# Substitutions at the interface between a nanobody and an ankyrin repeat protein

The surface this nanobody covers is a patch of helices and adjoining loops, with hydrophobic side chains interspersed among polar and charged ones. It belongs to an ankyrin repeat domain-containing protein from the Terrabacteria group. All structures and binding outcomes described here are computed predictions, not measurements.

Target sequence: MNNKKRYPVLHTEEEIIQRLCFLIINKNTAEFEYRLNQGIDPNIKVEGTPILMIASQFSLIDIEDKRAFEIVQLLLRYGANPLETDLTGKNAIDLLLTESEKEEKQLQSLFPSFIPYQKREILSHVI

Starting nanobody sequence: EVQLVESGGGLVQAGGSLRLSCVASGITFGVFIVAWYRQPPGNERDWVATILASVTKYADSVKGRFTVSRDNAKNTLYLQMNSLEPEDTATYYCWDGKNNIWGQGTLVTVSS

This is the structural model for those sequences.
Amino acid sequence: MNNKKRYPVLHTEEEIIQRLCFLIINKNTAEFEYRLNQGIDPNIKVEGTPILMIASQFSLIDIEDKRAFEIVQLLLRYGANPLETDLTGKNAIDLLLTESEKEEKQLQSLFPSFIPYQKREILSHVI
Amino acid sequence: EVQLVESGGGLVQAGGSLRLSCVASGITFGVFIVAWYRQPPGNERDWVATILASVTKYADSVKGRFTVSRDNAKNTLYLQMNSLEPEDTATYYCWDGKNNIWGQGTLVTVSS
């Protein structure tokens, strides 16, 4: 029965972008996966920035909640390309590698539970 | 070389309003996570508000009174604070999540 409680229909790209960003910040993995299953493009860009970059950056900050990184995994599973670039020419791998060790120390001082295994997961989808 | 500069703090009476600004240089805020925190005198730093792209989230204590917004043309993050209470007295800090950079803070004092 497909008429039972379902997530609202999204009609415009702006509505889709806003909903996906809302799902990222609230770590709603169930609805995020539903949206991908309905054919939302996992390579969608928010003001020129791939949604994967946004989800990836958020997951590196909220390490106590595995659902933040699960959204990154969902995007990769559904075909997000980690090499897609933002307007500055940087991609999700650049977020991971460019300043990782110096800024990893700073992140760990603010978020003691930060664990870099999320970086390894993202890299495994490039190699 | 990357710098965040907060401004707009000051002394205000309870019930008043202030708008804080945070201007970034050396980087672009873009759509990545940025946030406001505050540190009341003698207390730990508390989260206030977050913006990711156009989506906002607020601490319960400020919800309905504070509004975070972003102006990409000016590379500036704003915090509009309305209905200020003495408990809002704090040094307010802008935080860039992408680069893990903090500003030096701007002091807000709310007098009764």

Residues are numbered sequentially along each chain, without an antibody numbering scheme. Each candidate is made from, and compared with, the working design, meaning the best design so far.

## CDR3 and CDR1 backbone contacts

The first candidate carries Gly97→Arg in CDR3, where the glycine backbone hydrogen-bonds to target Gln57. The substitution is predicted to hurt binding. Arginine lies against target Gln57, Leu60 and Ile61 and forms a salt bridge with Glu103, but the backbone bond disappears, as does the contact between binder Phe32 and target Met53. In this setting, the losses may outweigh the gains.

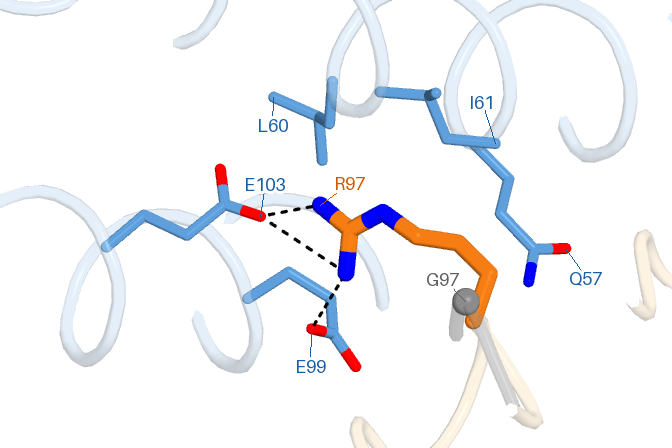
Gly97→Arg near target Gln57, Leu60, Ile61 and Glu103, with the old side chain gray, the new one orange and target residues blue. The close-ups each come from a single predicted structure, whose polar contacts are dashed; the text goes by what most predictions agree on, which may be fewer bonds.

Val31→Gly removes a CDR1 side chain that rests on target Val46, Glu47, Thr49 and Ile54. The variant shows far better predicted binding and becomes the working design. The glycine backbone hydrogen-bonds to target Glu47 and Thr49, while binder Val55 gains target Ile25 and binder Phe32 loses packing contacts. Removing the side chain probably lets the main chain approach the target loop closely enough to bond.

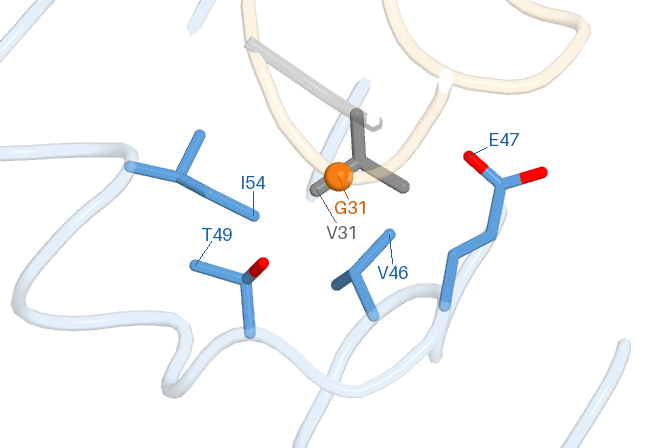
Val31→Gly beside target Val46, Glu47, Thr49 and Ile54.

## CDR2 and CDR3 against the helices

Leu52→Ile + Val55→Phe alters CDR2, where the leucine touches target Cys21, Ile25 and Ile54, and the valine touches target Gln18, Cys21, Phe22 and Ile25. In the prediction, this mutant looks like a large step backward. It cannot be placed reliably on the target. A phenyl ring may be too bulky here, although the pair does not isolate its effect.

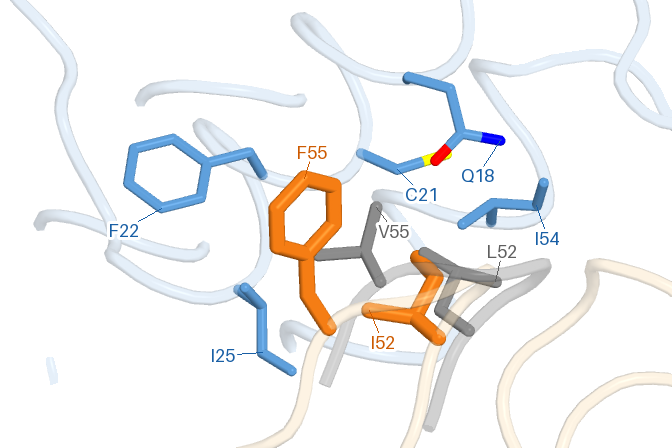
Leu52→Ile + Val55→Phe with target Gln18, Cys21, Phe22, Ile25 and Ile54.

Trp95→Ile replaces a CDR3 ring that lies on target Ile61. Carrying it, the binder is severely impaired in modelled binding. The isoleucine meets target Leu110 instead, and binder Val55 loses target Gln18. The smaller side chain probably cannot replace the broad face of the indole.

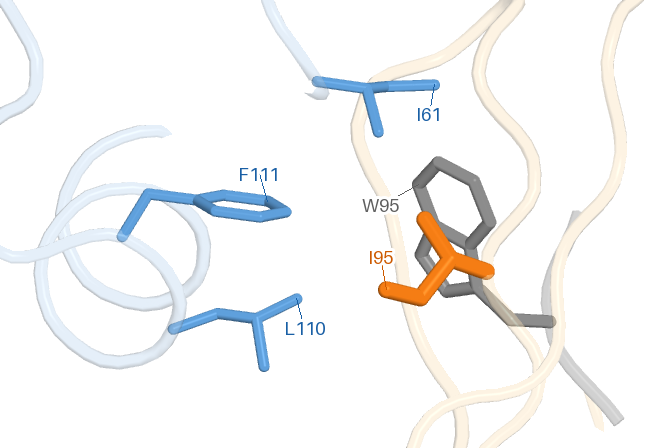
Trp95→Ile with target Ile61, Leu110 and Phe111.

Ser54→Asn + Val55→Lys + Asn100→Arg spans both loops. Binder Ser54 hydrogen-bonds to target Gln18, binder Val55 covers the patch around target Phe22, and binder Asn100 only grazes target Leu107. Together, the substitutions are predicted to render the binder far less potent, and no dependable binding arrangement emerges. Placing a charged lysine on a largely hydrophobic patch is one plausible cause.

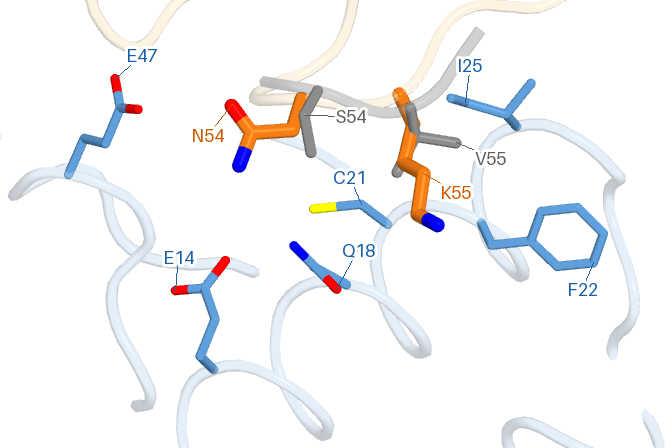
Ser54→Asn + Val55→Lys near target Gln18, Cys21, Phe22 and Ile25.

Leu52→Ile is next tested alone, at the CDR2 contact with target Cys21, Ile25 and Ile54. What it produces is weaker computed binding. Isoleucine keeps those partners, and binder Ile33 even gains contacts with target Gln57 and Ile61, so the contacts do not explain the decline. Branching nearer the backbone may fit less comfortably.

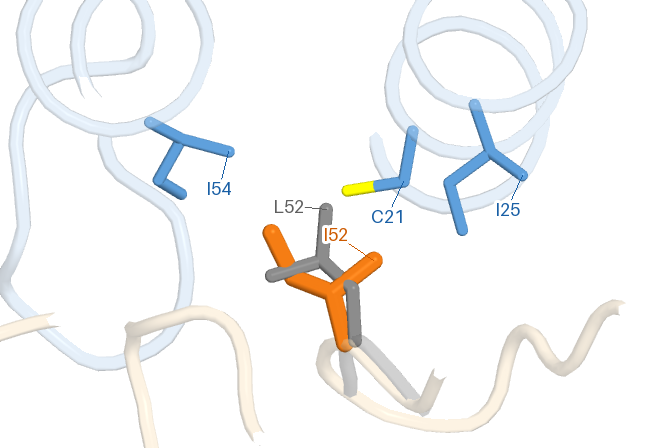
Leu52→Ile against target Cys21, Ile25 and Ile54.

## The edges of the interface

Thr28→Ser removes a methyl group from a CDR1 residue with no persistent target contact. This substitution is predicted to hurt binding. Serine has no stable partner either, leaving the result unexplained by contacts, though an effect on loop shape is possible.

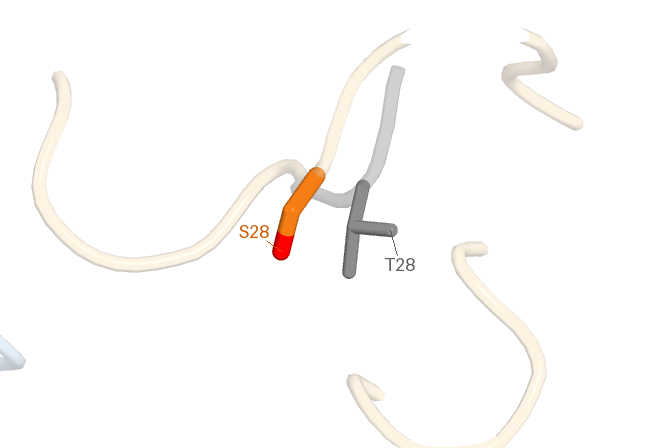
Thr28→Ser, with no target residue near enough to be drawn.

Phe32→Arg + Lys98→Arg changes a CDR1 residue that now only brushes target Gln57 and a CDR3 residue that forms a salt bridge with target Asp86. The variant shows better predicted binding, and both substitutions are carried forward. Binder Arg32 finds no lasting partner, whereas Arg98 keeps the bridge and adds packing against target Leu95. Binder Ile33 also gains target Ile54. The broad guanidinium group may combine charge pairing with packing, but either substitution could be responsible.

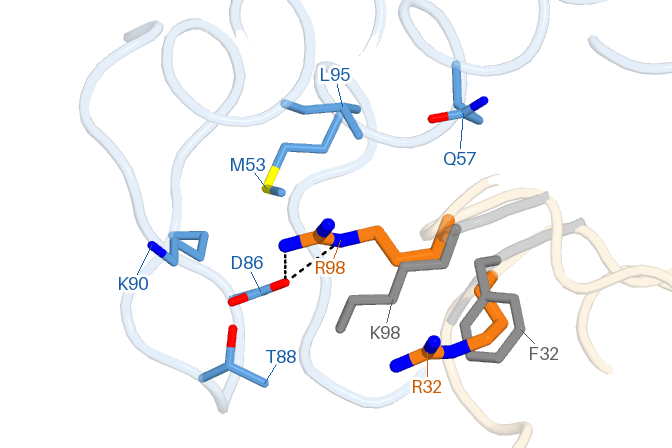
Phe32→Arg + Lys98→Arg near target Gln57, Asp86, Thr88 and Leu95.

## Around the target loop and neighbouring helices

Ala53→Pro affects a CDR2 residue in light contact with target Val46 and Glu47. As modelled, the mutant looks like a major setback, with no well-defined complex. Proline restricts the backbone and removes its amide hydrogen, which may distort CDR2.

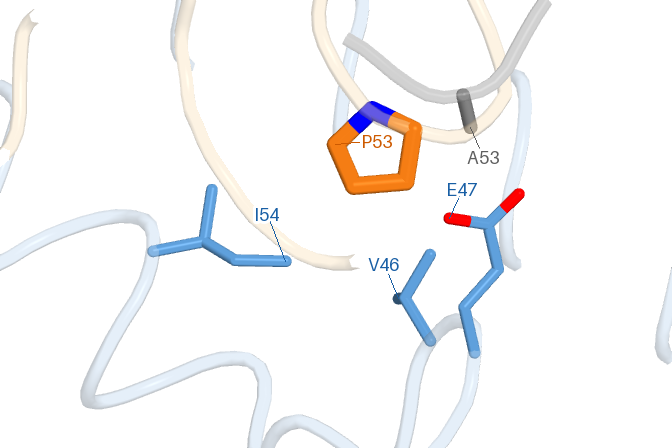
Ala53→Pro beside target Val46, Glu47 and Ile54.

Leu52→Phe puts an aromatic ring where the binder's leucine meets target Cys21, Ile25 and Ile54. With this substitution, predicted binding is greatly impaired, and the binder's placement becomes uncertain. Since isoleucine also fares worse, the site appears to require leucine's shape as well as its hydrophobicity.

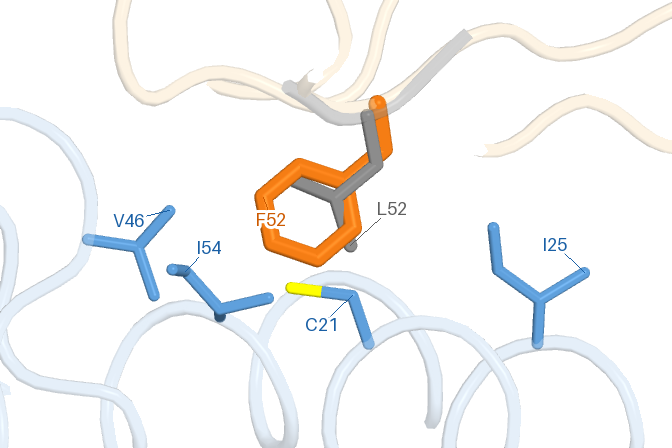
Leu52→Phe among target Cys21, Ile25, Val46 and Ile54.

Gly31→Arg + Ile33→Trp enlarges two CDR1 residues. The glycine bonds to target Glu47 and Thr49, and the isoleucine sits against target Ile54, Phe58 and Ile61. The pair is expected to make the binder much less potent, and no reliable complex is obtained. Either large side chain could crowd this close approach.

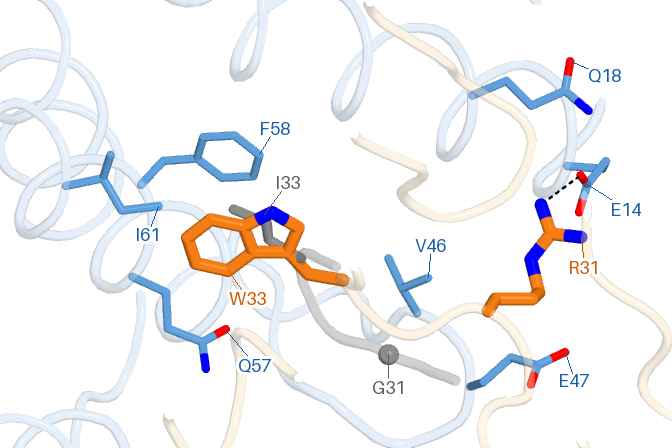
Gly31→Arg + Ile33→Trp near target Val46, Glu47, Gln57, Phe58 and Ile61.

Gly31→Thr + Gly97→Gln replaces glycines that form backbone hydrogen bonds, the first to target Glu47 and Thr49 and the second to target Gln57. The result is much weaker predicted binding, without a trustworthy bound structure. Threonine branches like the original valine and may obstruct the target loop, although glutamine could also contribute.

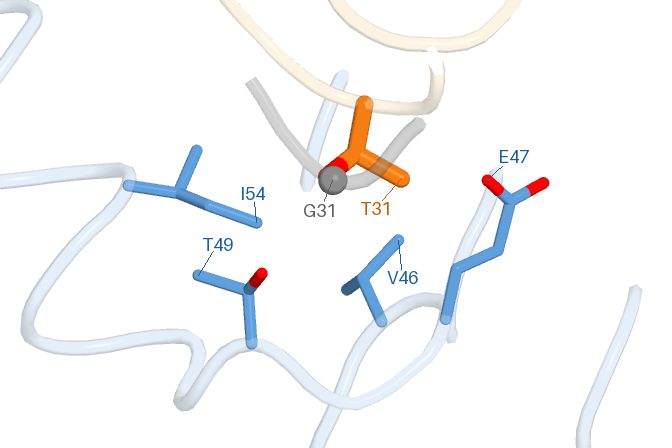
Gly31→Thr beside target Val46, Glu47, Thr49 and Ile54.

## The acidic flanks and the helical centre

Consider Ser54→Lys + Gly97→Arg + Asn99→Thr. The serine now only skims target Gln18, the glycine bonds to target Gln57, and the asparagine lightly touches target Glu99. The combination is predicted to help binding and enters the working design. Binder Lys54 forms a salt bridge with target Glu14 and meets target Gln18 through packing and a backbone hydrogen bond. Binder Arg97 lies along target Gln57 and Ile61 and pairs with target Glu99, while binder Thr99 has no consistent contact.

Charge complementarity is a plausible explanation. Gly97→Arg was unfavorable alone in the starting design, where it paired with target Glu103, so either its value depends on context or its companions offset its cost.

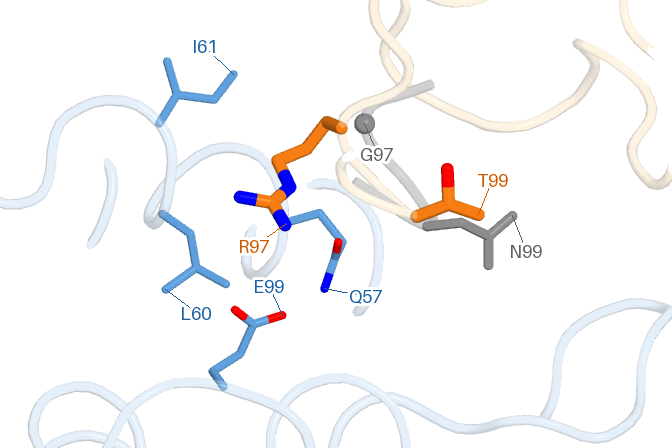
Gly97→Arg + Asn99→Thr with target Gln57, Leu60, Ile61 and Glu99.

Ile33→Leu moves the branch point of a CDR1 side chain now touching target Ile54, Gln57 and Phe58. The variant shows far poorer computed binding. Leucine keeps target Phe58 but trades the other partners for Ile61, and binder Arg97 loses its bridge to target Glu99. A small change in central packing thus seems to spread to CDR3.

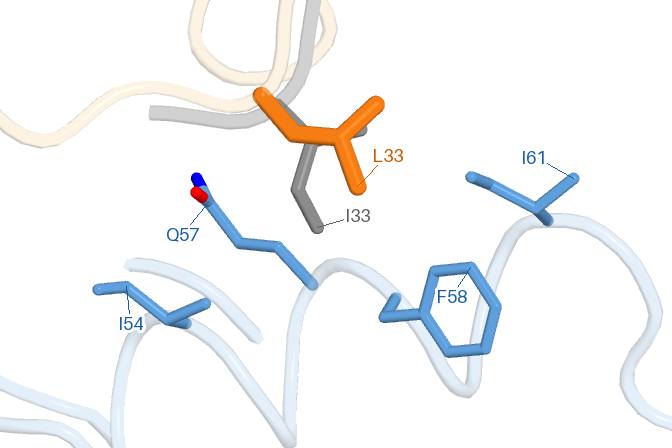
Ile33→Leu against target Ile54, Gln57, Phe58 and Ile61.

Lys57→Arg + Arg98→Lys preserves charge at both positions. The CDR2 lysine rests on target Ile25 and Asn26, while the CDR3 arginine engages target Asp86, Thr88 and Leu95. This mutant looks like a large step backward in predicted binding. Binder Arg57 loses target Asn26, and binder Lys98 keeps its salt bridge but lacks the hydrogen bond to target Thr88. Binder Ile33 also loses target Ile54. New contacts with target Gln57, Leu60 and Ile61 apparently do not compensate, suggesting that geometry matters alongside charge.

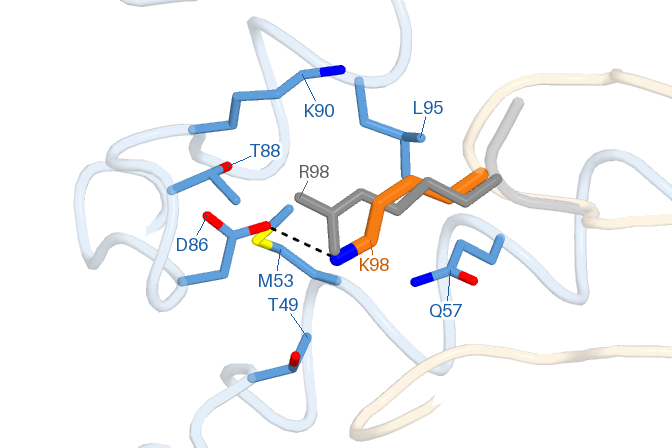
Arg98→Lys near target Gln57, Asp86, Thr88 and Leu95.

Ile33→Met + Lys54→Leu changes the isoleucine lying on target Ile54, Gln57 and Phe58, and the lysine engaging target Glu14 and Gln18. Carrying both, the binder is strongly impaired in modelled binding and has no convincing position on the target. Leucine cannot form the salt bridge, and flexible methionine may pack less snugly, so either could account for the loss.

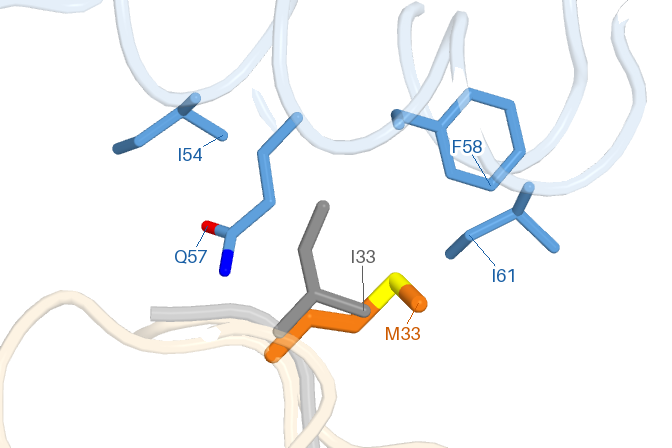
Ile33→Met with target Ile54, Gln57, Phe58 and Ile61.

## The interface as a whole

The best design overall carries Val31→Gly + Phe32→Arg + Ser54→Lys + Gly97→Arg + Lys98→Arg + Asn99→Thr. It is predicted to bind far better than the starting nanobody. Its confidently modelled interface also includes a salt bridge from binder framework Arg70 to target Glu47.

Final nanobody sequence: EVQLVESGGGLVQAGGSLRLSCVASGITFGGRIVAWYRQPPGNERDWVATILAKVTKYADSVKGRFTVSRDNAKNTLYLQMNSLEPEDTATYYCWDRRTNIWGQGTLVTVSS

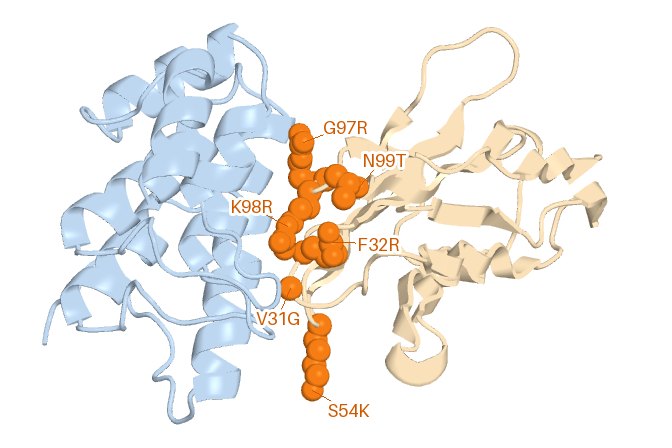
The final complex, with the target pale blue, the binder pale orange and side chains that differ from the start as orange spheres.

The predictions favor a closely fitted hydrophobic centre. Single substitutions support glycine at binder position 31 for backbone bonding to the target loop, isoleucine at 33 against target Phe58, leucine at 52 against target Cys21, Ile25 and Ile54, and tryptophan at 95 against target Ile61. A compact valine at binder position 55 also appears suitable, although it is varied only in combinations.

Around this centre, the predictions favor basic side chains that reach acidic partners: binder Lys54 to target Glu14, binder Arg97 to target Glu99, and binder Arg98 to target Asp86, with binder Lys57 retained for packing. This evidence comes from grouped substitutions and is less specific. The predictions argue against added bulk in the centre, proline at binder position 53, and the assumption that similar residues are interchangeable, since even exchanges between leucine and isoleucine weaken modelled binding.